# Tuning a minibinder against ribosomal protein uL30

A methionine, flexible and nonpolar, stands out among the many charged and polar residues of this site. The target is large ribosomal subunit protein uL30 from Chloroflexota, and its partner is a helical minibinder of 92 residues.

Target sequence: MPKPEQETPKTVRITLVRSPIGYSERQKATVRALGLRRLNQTVEHADSPTLRGMIAKIPHLVEVEEGNAL

Starting binder: DEELLKSLGPYAPIFIEFREALGESPEAGLQALENSDSEDAQLMAQFFRQAMKGDISDEVLERLLNIMEEDPEAENFFQESTKLFLEAEANQ

Folding the sequences together gives this model.
Amino acid sequence: MPKPEQETPKTVRITLVRSPIGYSERQKATVRALGLRRLNQTVEHADSPTLRGMIAKIPHLVEVEEGNAL
Amino acid sequence: DEELLKSLGPYAPIFIEFREALGESPEAGLQALENSDSEDAQLMAQFFRQAMKGDISDEVLERLLNIMEEDPEAENFFQESTKLFLEAEANQ
């Protein structure tokens, strides 16, 4: 049964905008760990220092939108 | 969720332990992974600790990729665990 819960953490939306093919194994691993499997796929993760560390490994492959979706 | 746990295969028990430990703190979650018998779970904890510092080593990333490419259940485990850890960290 759905009901109001405590506030959700701030989230970011991460979209894979370039193919990881042809990039290093380490960049592919980070893309896959975030759940990005297809070009133009978007995933949503809670914003945290750990997430930012992961994004920092692949800034050229992803676009990041901050804030909760409508 | 039974569907999620099925997708994790042999990783389901350590995922449950990790999820419970995260209820206490992100650090407790990391310790549960590190204390497990699963080398894959231990590697994931190393990955999270390095990501928190902003300095993930090439060795850890290469090992993770090799596992995920060969084992879909391990990949599910890593992806779901990443989601939970990030949530736990954000809630602290």

All structures and binding changes here are computed predictions, not measurements. Each mutant is made from and compared with the current lead, initially the starting binder.

## 1. E69Y/E89Y

Problem: Binder E69 lies near the like-charged target E25, while binder E89 hydrogen-bonds to target S48 and T50. What happens when both become tyrosine?

Solution: The predicted effect is strongly negative, and no reliable bound structure emerges. Losing the E89 carboxylate may matter, but neither substitution is tested alone.

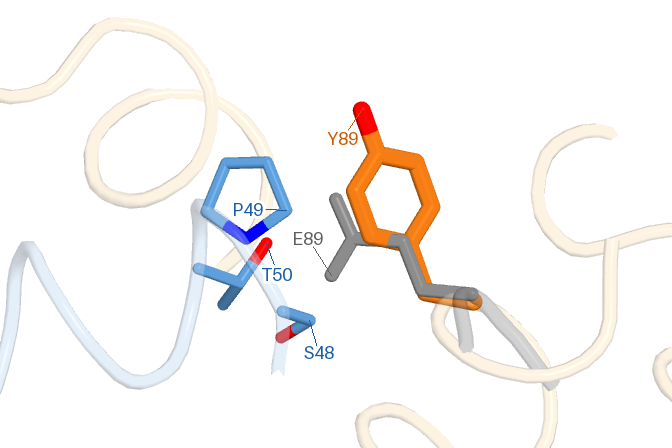
E89Y, with the old side chain gray, the new one orange, and target S48, P49 and T50 blue. Dashes in these pictures mark polar contacts in a single prediction; a bond that most other predictions lack is treated as absent in the text.

## 2. I56R/D58K/A90L/N91S

Problem: Binder I56 rests against target K57, binder D58 forms a salt bridge with target R26, and binder A90 and N91 only graze the target. How does this set fare?

Solution: It has a large negative predicted effect and leaves the binder's placement uncertain. Plausibly, the new positive charges repel target K57 and R26.

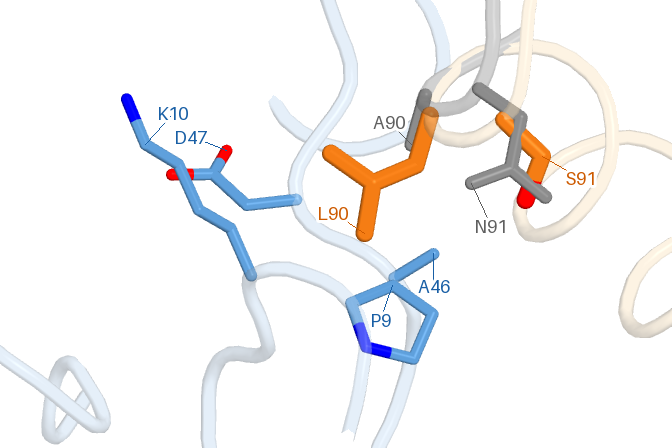
A90L and N91S beside target P9, K10, A46 and D47.

## 3. E75D/E89D

Problem: In helix 6, binder E75 pairs with target R32, and binder E89 bonds to target S48 and T50. What does shortening both acids do?

Solution: The predicted effect is negative. Binder D75 forms salt bridges with target R32 and R37, and D89 keeps its hydrogen-bond partners, but binder Q79 loses contact with target A33. Shorter acids may reach their partners at the expense of nearby packing.

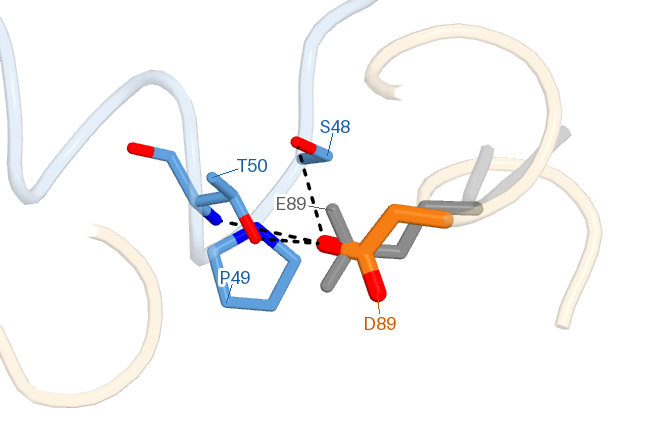
E89D with target S48, P49 and T50.

## 4. E17A

Problem: Binder E17, in helix 2, has no lasting contact with the target. Does alanine make a difference?

Solution: Predicted binding is essentially unchanged, probably because this position lies outside the interface. The substitution is not kept.

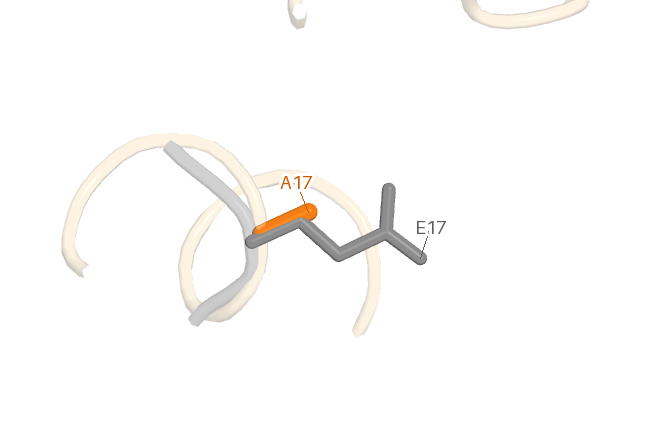
E17A, with no target residue near enough to draw.

## 5. E75D

Problem: What if binder E75, the salt-bridge partner of target R32, is shortened on its own?

Solution: This too is negative for predicted binding. The bridge survives, but binder Q79 no longer lies against target A33 and G35. Glutamate's extra length seems to help seat this part of helix 6.

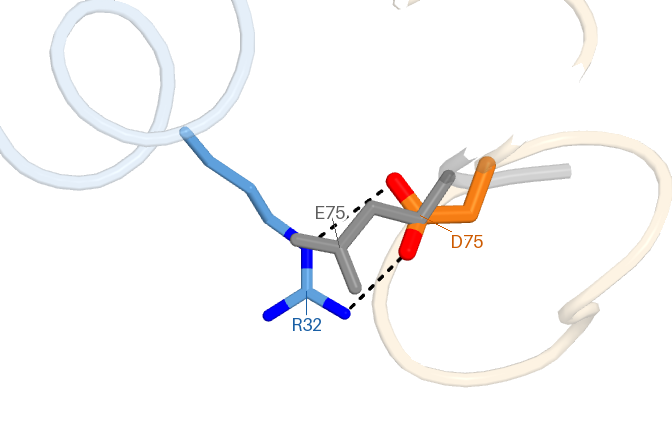
E75D next to target R32.

## 6. Q79I

Problem: Binder Q79 hydrogen-bonds to the target's R37 and R32 backbone, and touches its A33 and G35. How does nonpolar isoleucine compare?

Solution: The predicted effect is neutral, so Q79 stays. Isoleucine keeps the packing without the hydrogen bonds, and binder F48 loses touch with target M54. Those bonds may add little, since water competes for exposed polar groups.

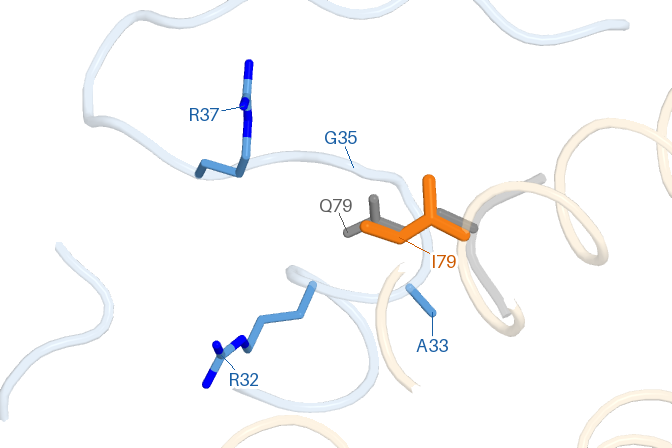
Q79I among target R32, A33, G35 and R37.

## 7. A51I/L65R

Problem: Binder A51 in helix 4 sits against target T50 and M54, and binder L65 in helix 5 against target E25, K28 and A29. What follows from enlarging both?

Solution: A strongly negative effect is predicted, with no dependable model of the complex. Isoleucine may crowd a tight spot, or arginine may sit poorly near target K28.

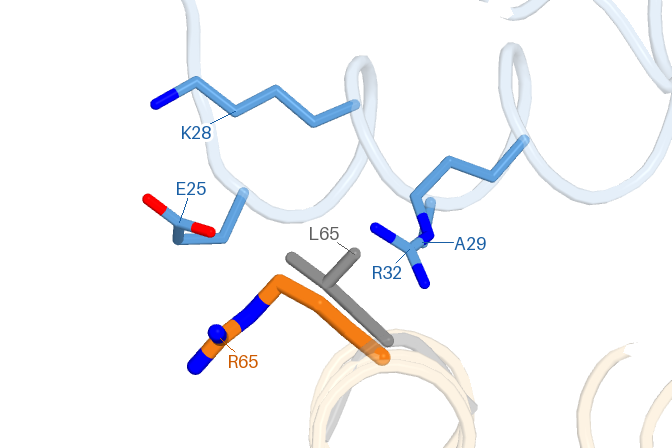
L65R facing target E25, K28, A29 and R32.

## 8. L65A/L86I

Problem: Binder L65 meets target E25, K28 and A29, while binder L86 in helix 6 meets target H45, T50 and L51. What if one leucine is trimmed and the other reshaped?

Solution: The predicted effect is positive, and this mutant becomes the current lead. A65 touches only target E25, and I86 trades target H45 for A46. Binder E62 gains a salt bridge to target R26 and binder E89 a hydrogen bond to the target T50 backbone, although binder F47, F48 and L61 lose some packing. The helices may settle differently, but neither substitution can take sole credit.

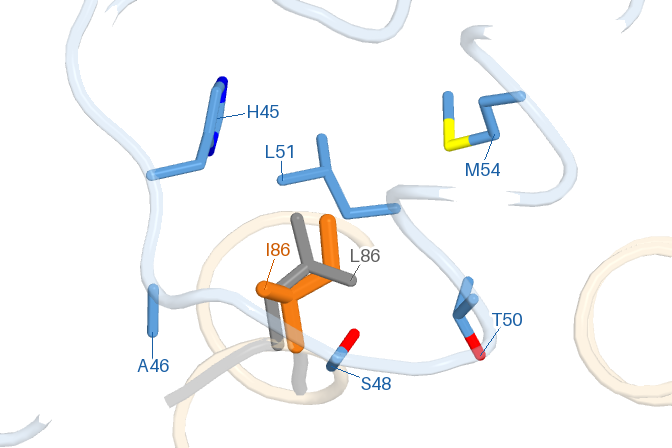
L86I with target H45, A46, T50, L51 and M54.

## 9. A65E/T82Y

Problem: Binder A65 touches target E25, and binder T82 in helix 6 touches target M54. How do an acid and an aromatic ring fare here?

Solution: The prediction is sharply negative, and the binder cannot be placed reliably. Repulsion from target E25 and crowding around M54 are both plausible causes.

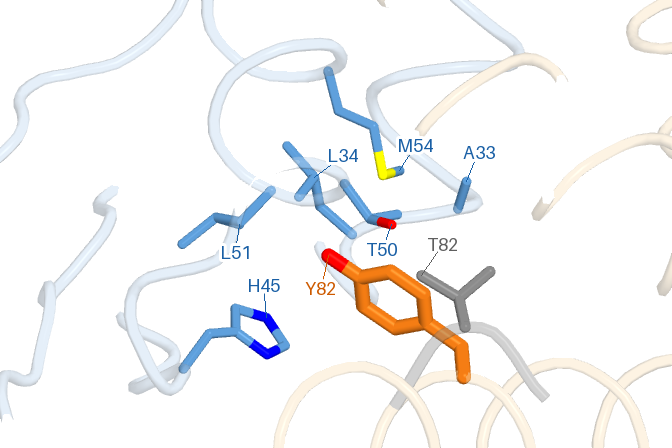
T82Y amid target A33, L34, L51 and M54.

## 10. F48I/I56K/E62R/A90R

Problem: Binder F48 and A90 skim the target, binder I56 lies against target M54 and K57, and binder E62 pairs with target R26. What does replacing them all do?

Solution: The predicted effect is large and negative, with no trustworthy bound arrangement. As in mutant 2, positive charges land near target K57 and R26, which suggests repulsion.

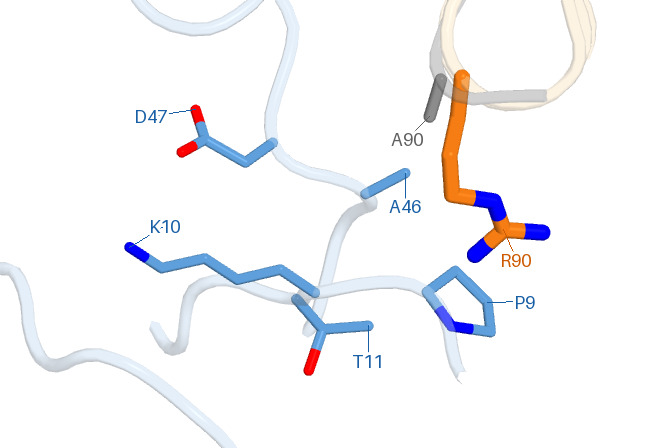
A90R near target P9, K10, T11, A46 and D47.

## 11. T82V

Problem: Binder T82 contacts target M54. What happens when a methyl group replaces its hydroxyl?

Solution: A positive predicted effect makes this the current lead. V82 keeps the same contact, and a fully nonpolar side chain of similar size probably suits the methionine better.

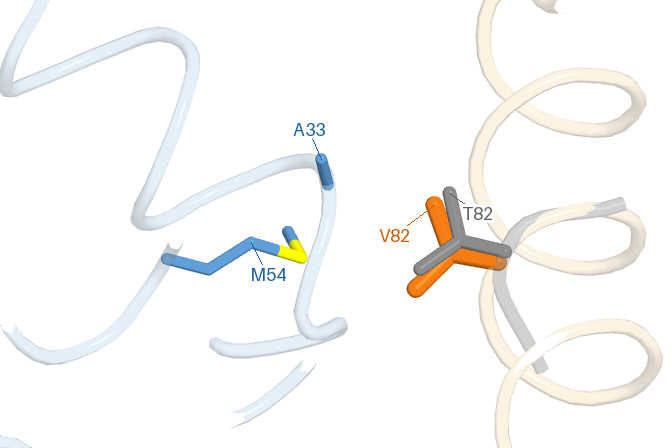
T82V beside target A33 and M54.

## 12. I56Y

Problem: Binder I56, in a loop, leans on target M54 and K57, and its backbone hydrogen-bonds to K57. How does tyrosine compare?

Solution: Its predicted effect is strongly negative. Y56 touches target G53, M54 and K57 and hydrogen-bonds to the backbone of G53 and M54, while the bond to K57 disappears. These contacts do not readily explain so large a drop, though the ring may displace the loop.

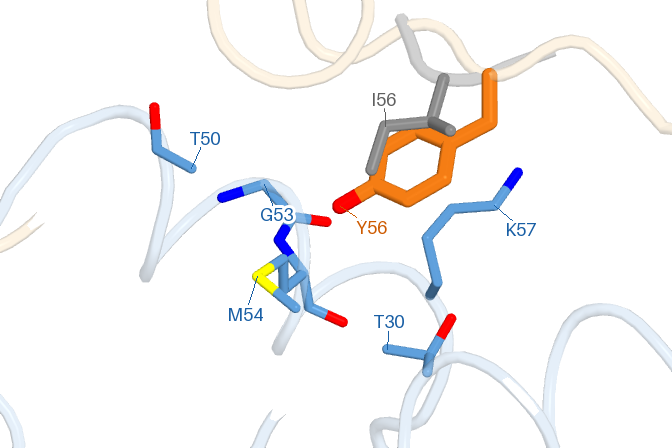
I56Y with target T30, T50, G53, M54 and K57.

## 13. M52Q/K83R

Problem: Binder M52 brushes target P49 and T50, and binder K83 has no regular target partner. Do glutamine and arginine change anything?

Solution: The predicted effect is negligible, and the current lead stands. Q52 remains peripheral, and the new hydrogen bond from R83 to the target E44 backbone brings no evident net gain.

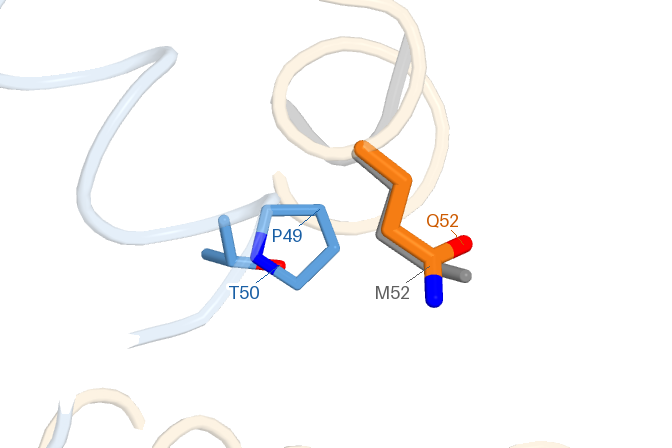
M52Q near target P49 and T50.

## 14. F48L/E62D/I67V/K83R

Problem: In the current lead, binder F48 rests on target T50, while binder E62, I67 and K83 make no persistent target contact. What do these conservative substitutions do together?

Solution: Their predicted effect is positive, and all are carried forward. D62 forms a salt bridge with target R26, R83 reaches target H45 and the E44 backbone, L48 only grazes target T50, and V67 stays off the interface. Binder E75 and Q79 gain packing, while L61 loses its contact with target K57 and M68 its backbone bond to target R32. The new salt bridge may help, but its share is unknown.

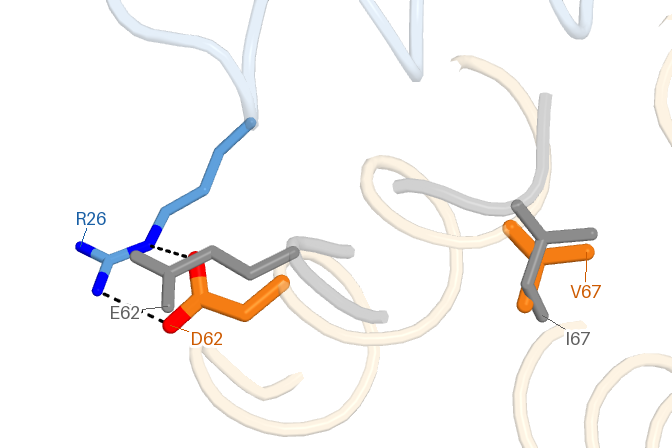
E62D and I67V with target R26.

## 15. R83K

Problem: Binder R83 bonds to the target's E44 backbone and lies against its H45. What does restoring lysine do?

Solution: Predicted binding holds about level, and R83 is retained. Lysine scarcely reaches target H45, and binder E75 loses packing against target R32. The gain in mutant 14 therefore probably owes more to its other substitutions.

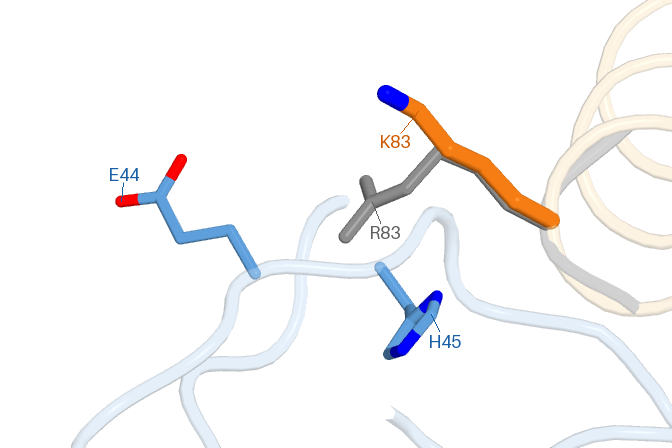
R83K beside target E44 and H45.

## 16. V82L/A90G

Problem: Binder V82 meets target M54, and binder A90 lightly brushes target A46 and D47. How do leucine and glycine fare?

Solution: The pair has a negative predicted effect, even though L82 reaches target L34 as well as M54. Leucine may be too bulky, or glycine may loosen the end of helix 6.

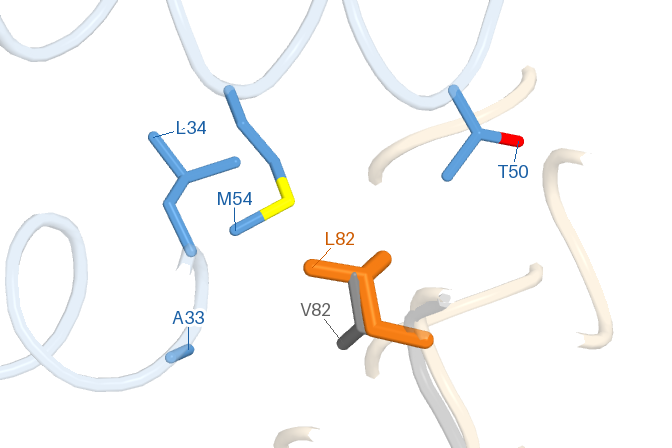
V82L among target A33, L34, T50 and M54.

## 17. F47I/E89N

Problem: Binder F47 in helix 4 presses on target M54, and binder E89 hydrogen-bonds to target S48 and T50. What do smaller side chains do here?

Solution: The predicted effect is negative. I47 loses steady contact, and N89 hydrogen-bonds only to target T50. These losses apparently outweigh new contacts from binder D58 and L61 to target K57, and from binder L64 to target A29.

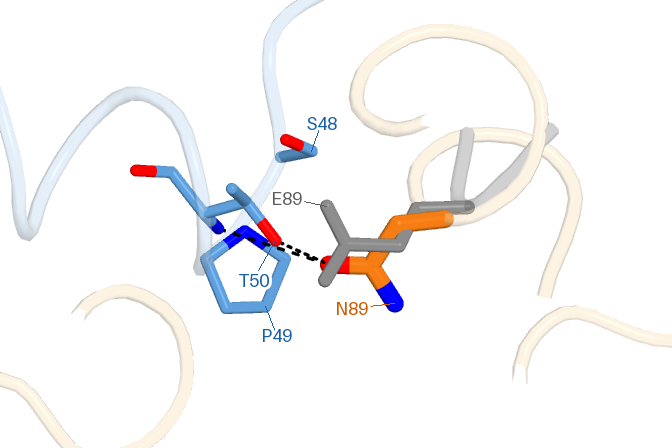
E89N with target S48, P49 and T50.

## The final design

Mutant 14 is the overall best, with far better predicted binding than the start. It carries F48L/E62D/L65A/I67V/T82V/K83R/L86I.

Final binder: DEELLKSLGPYAPIFIEFREALGESPEAGLQALENSDSEDAQLMAQFLRQAMKGDISDEVLDRLANVMEEDPEAENFFQESVRLFIEAEANQ

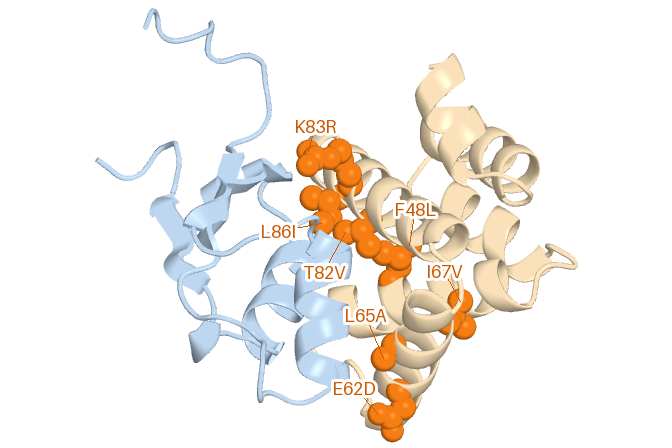
The final complex, with the target pale blue, the binder pale orange, and side chains that differ from the start as orange spheres.

## What this target wants

The predictions favor a closely fitted nonpolar center. Binder F47, I56 and V82 surround target M54, while binder A51, F85 and I86 cover target T50. The clearest evidence comes from single substitutions, which favor valine over threonine at 82 and isoleucine over tyrosine at 56.

Around that center, the predictions favor acids: binder D58 and D62 for target R26, the full reach of binder E75 for target R32, and binder E89 for target S48 and T50. Binder positions 79 and 83 are more tolerant, and alanine at 65 is favored in combination with I86.

They disfavor mutants that put positive charges near target R26 and K57, add bulk at binder 51, 56 or 82, or replace binder E89, although most of this evidence comes from combined substitutions. Extra contacts alone do not ensure better predicted binding.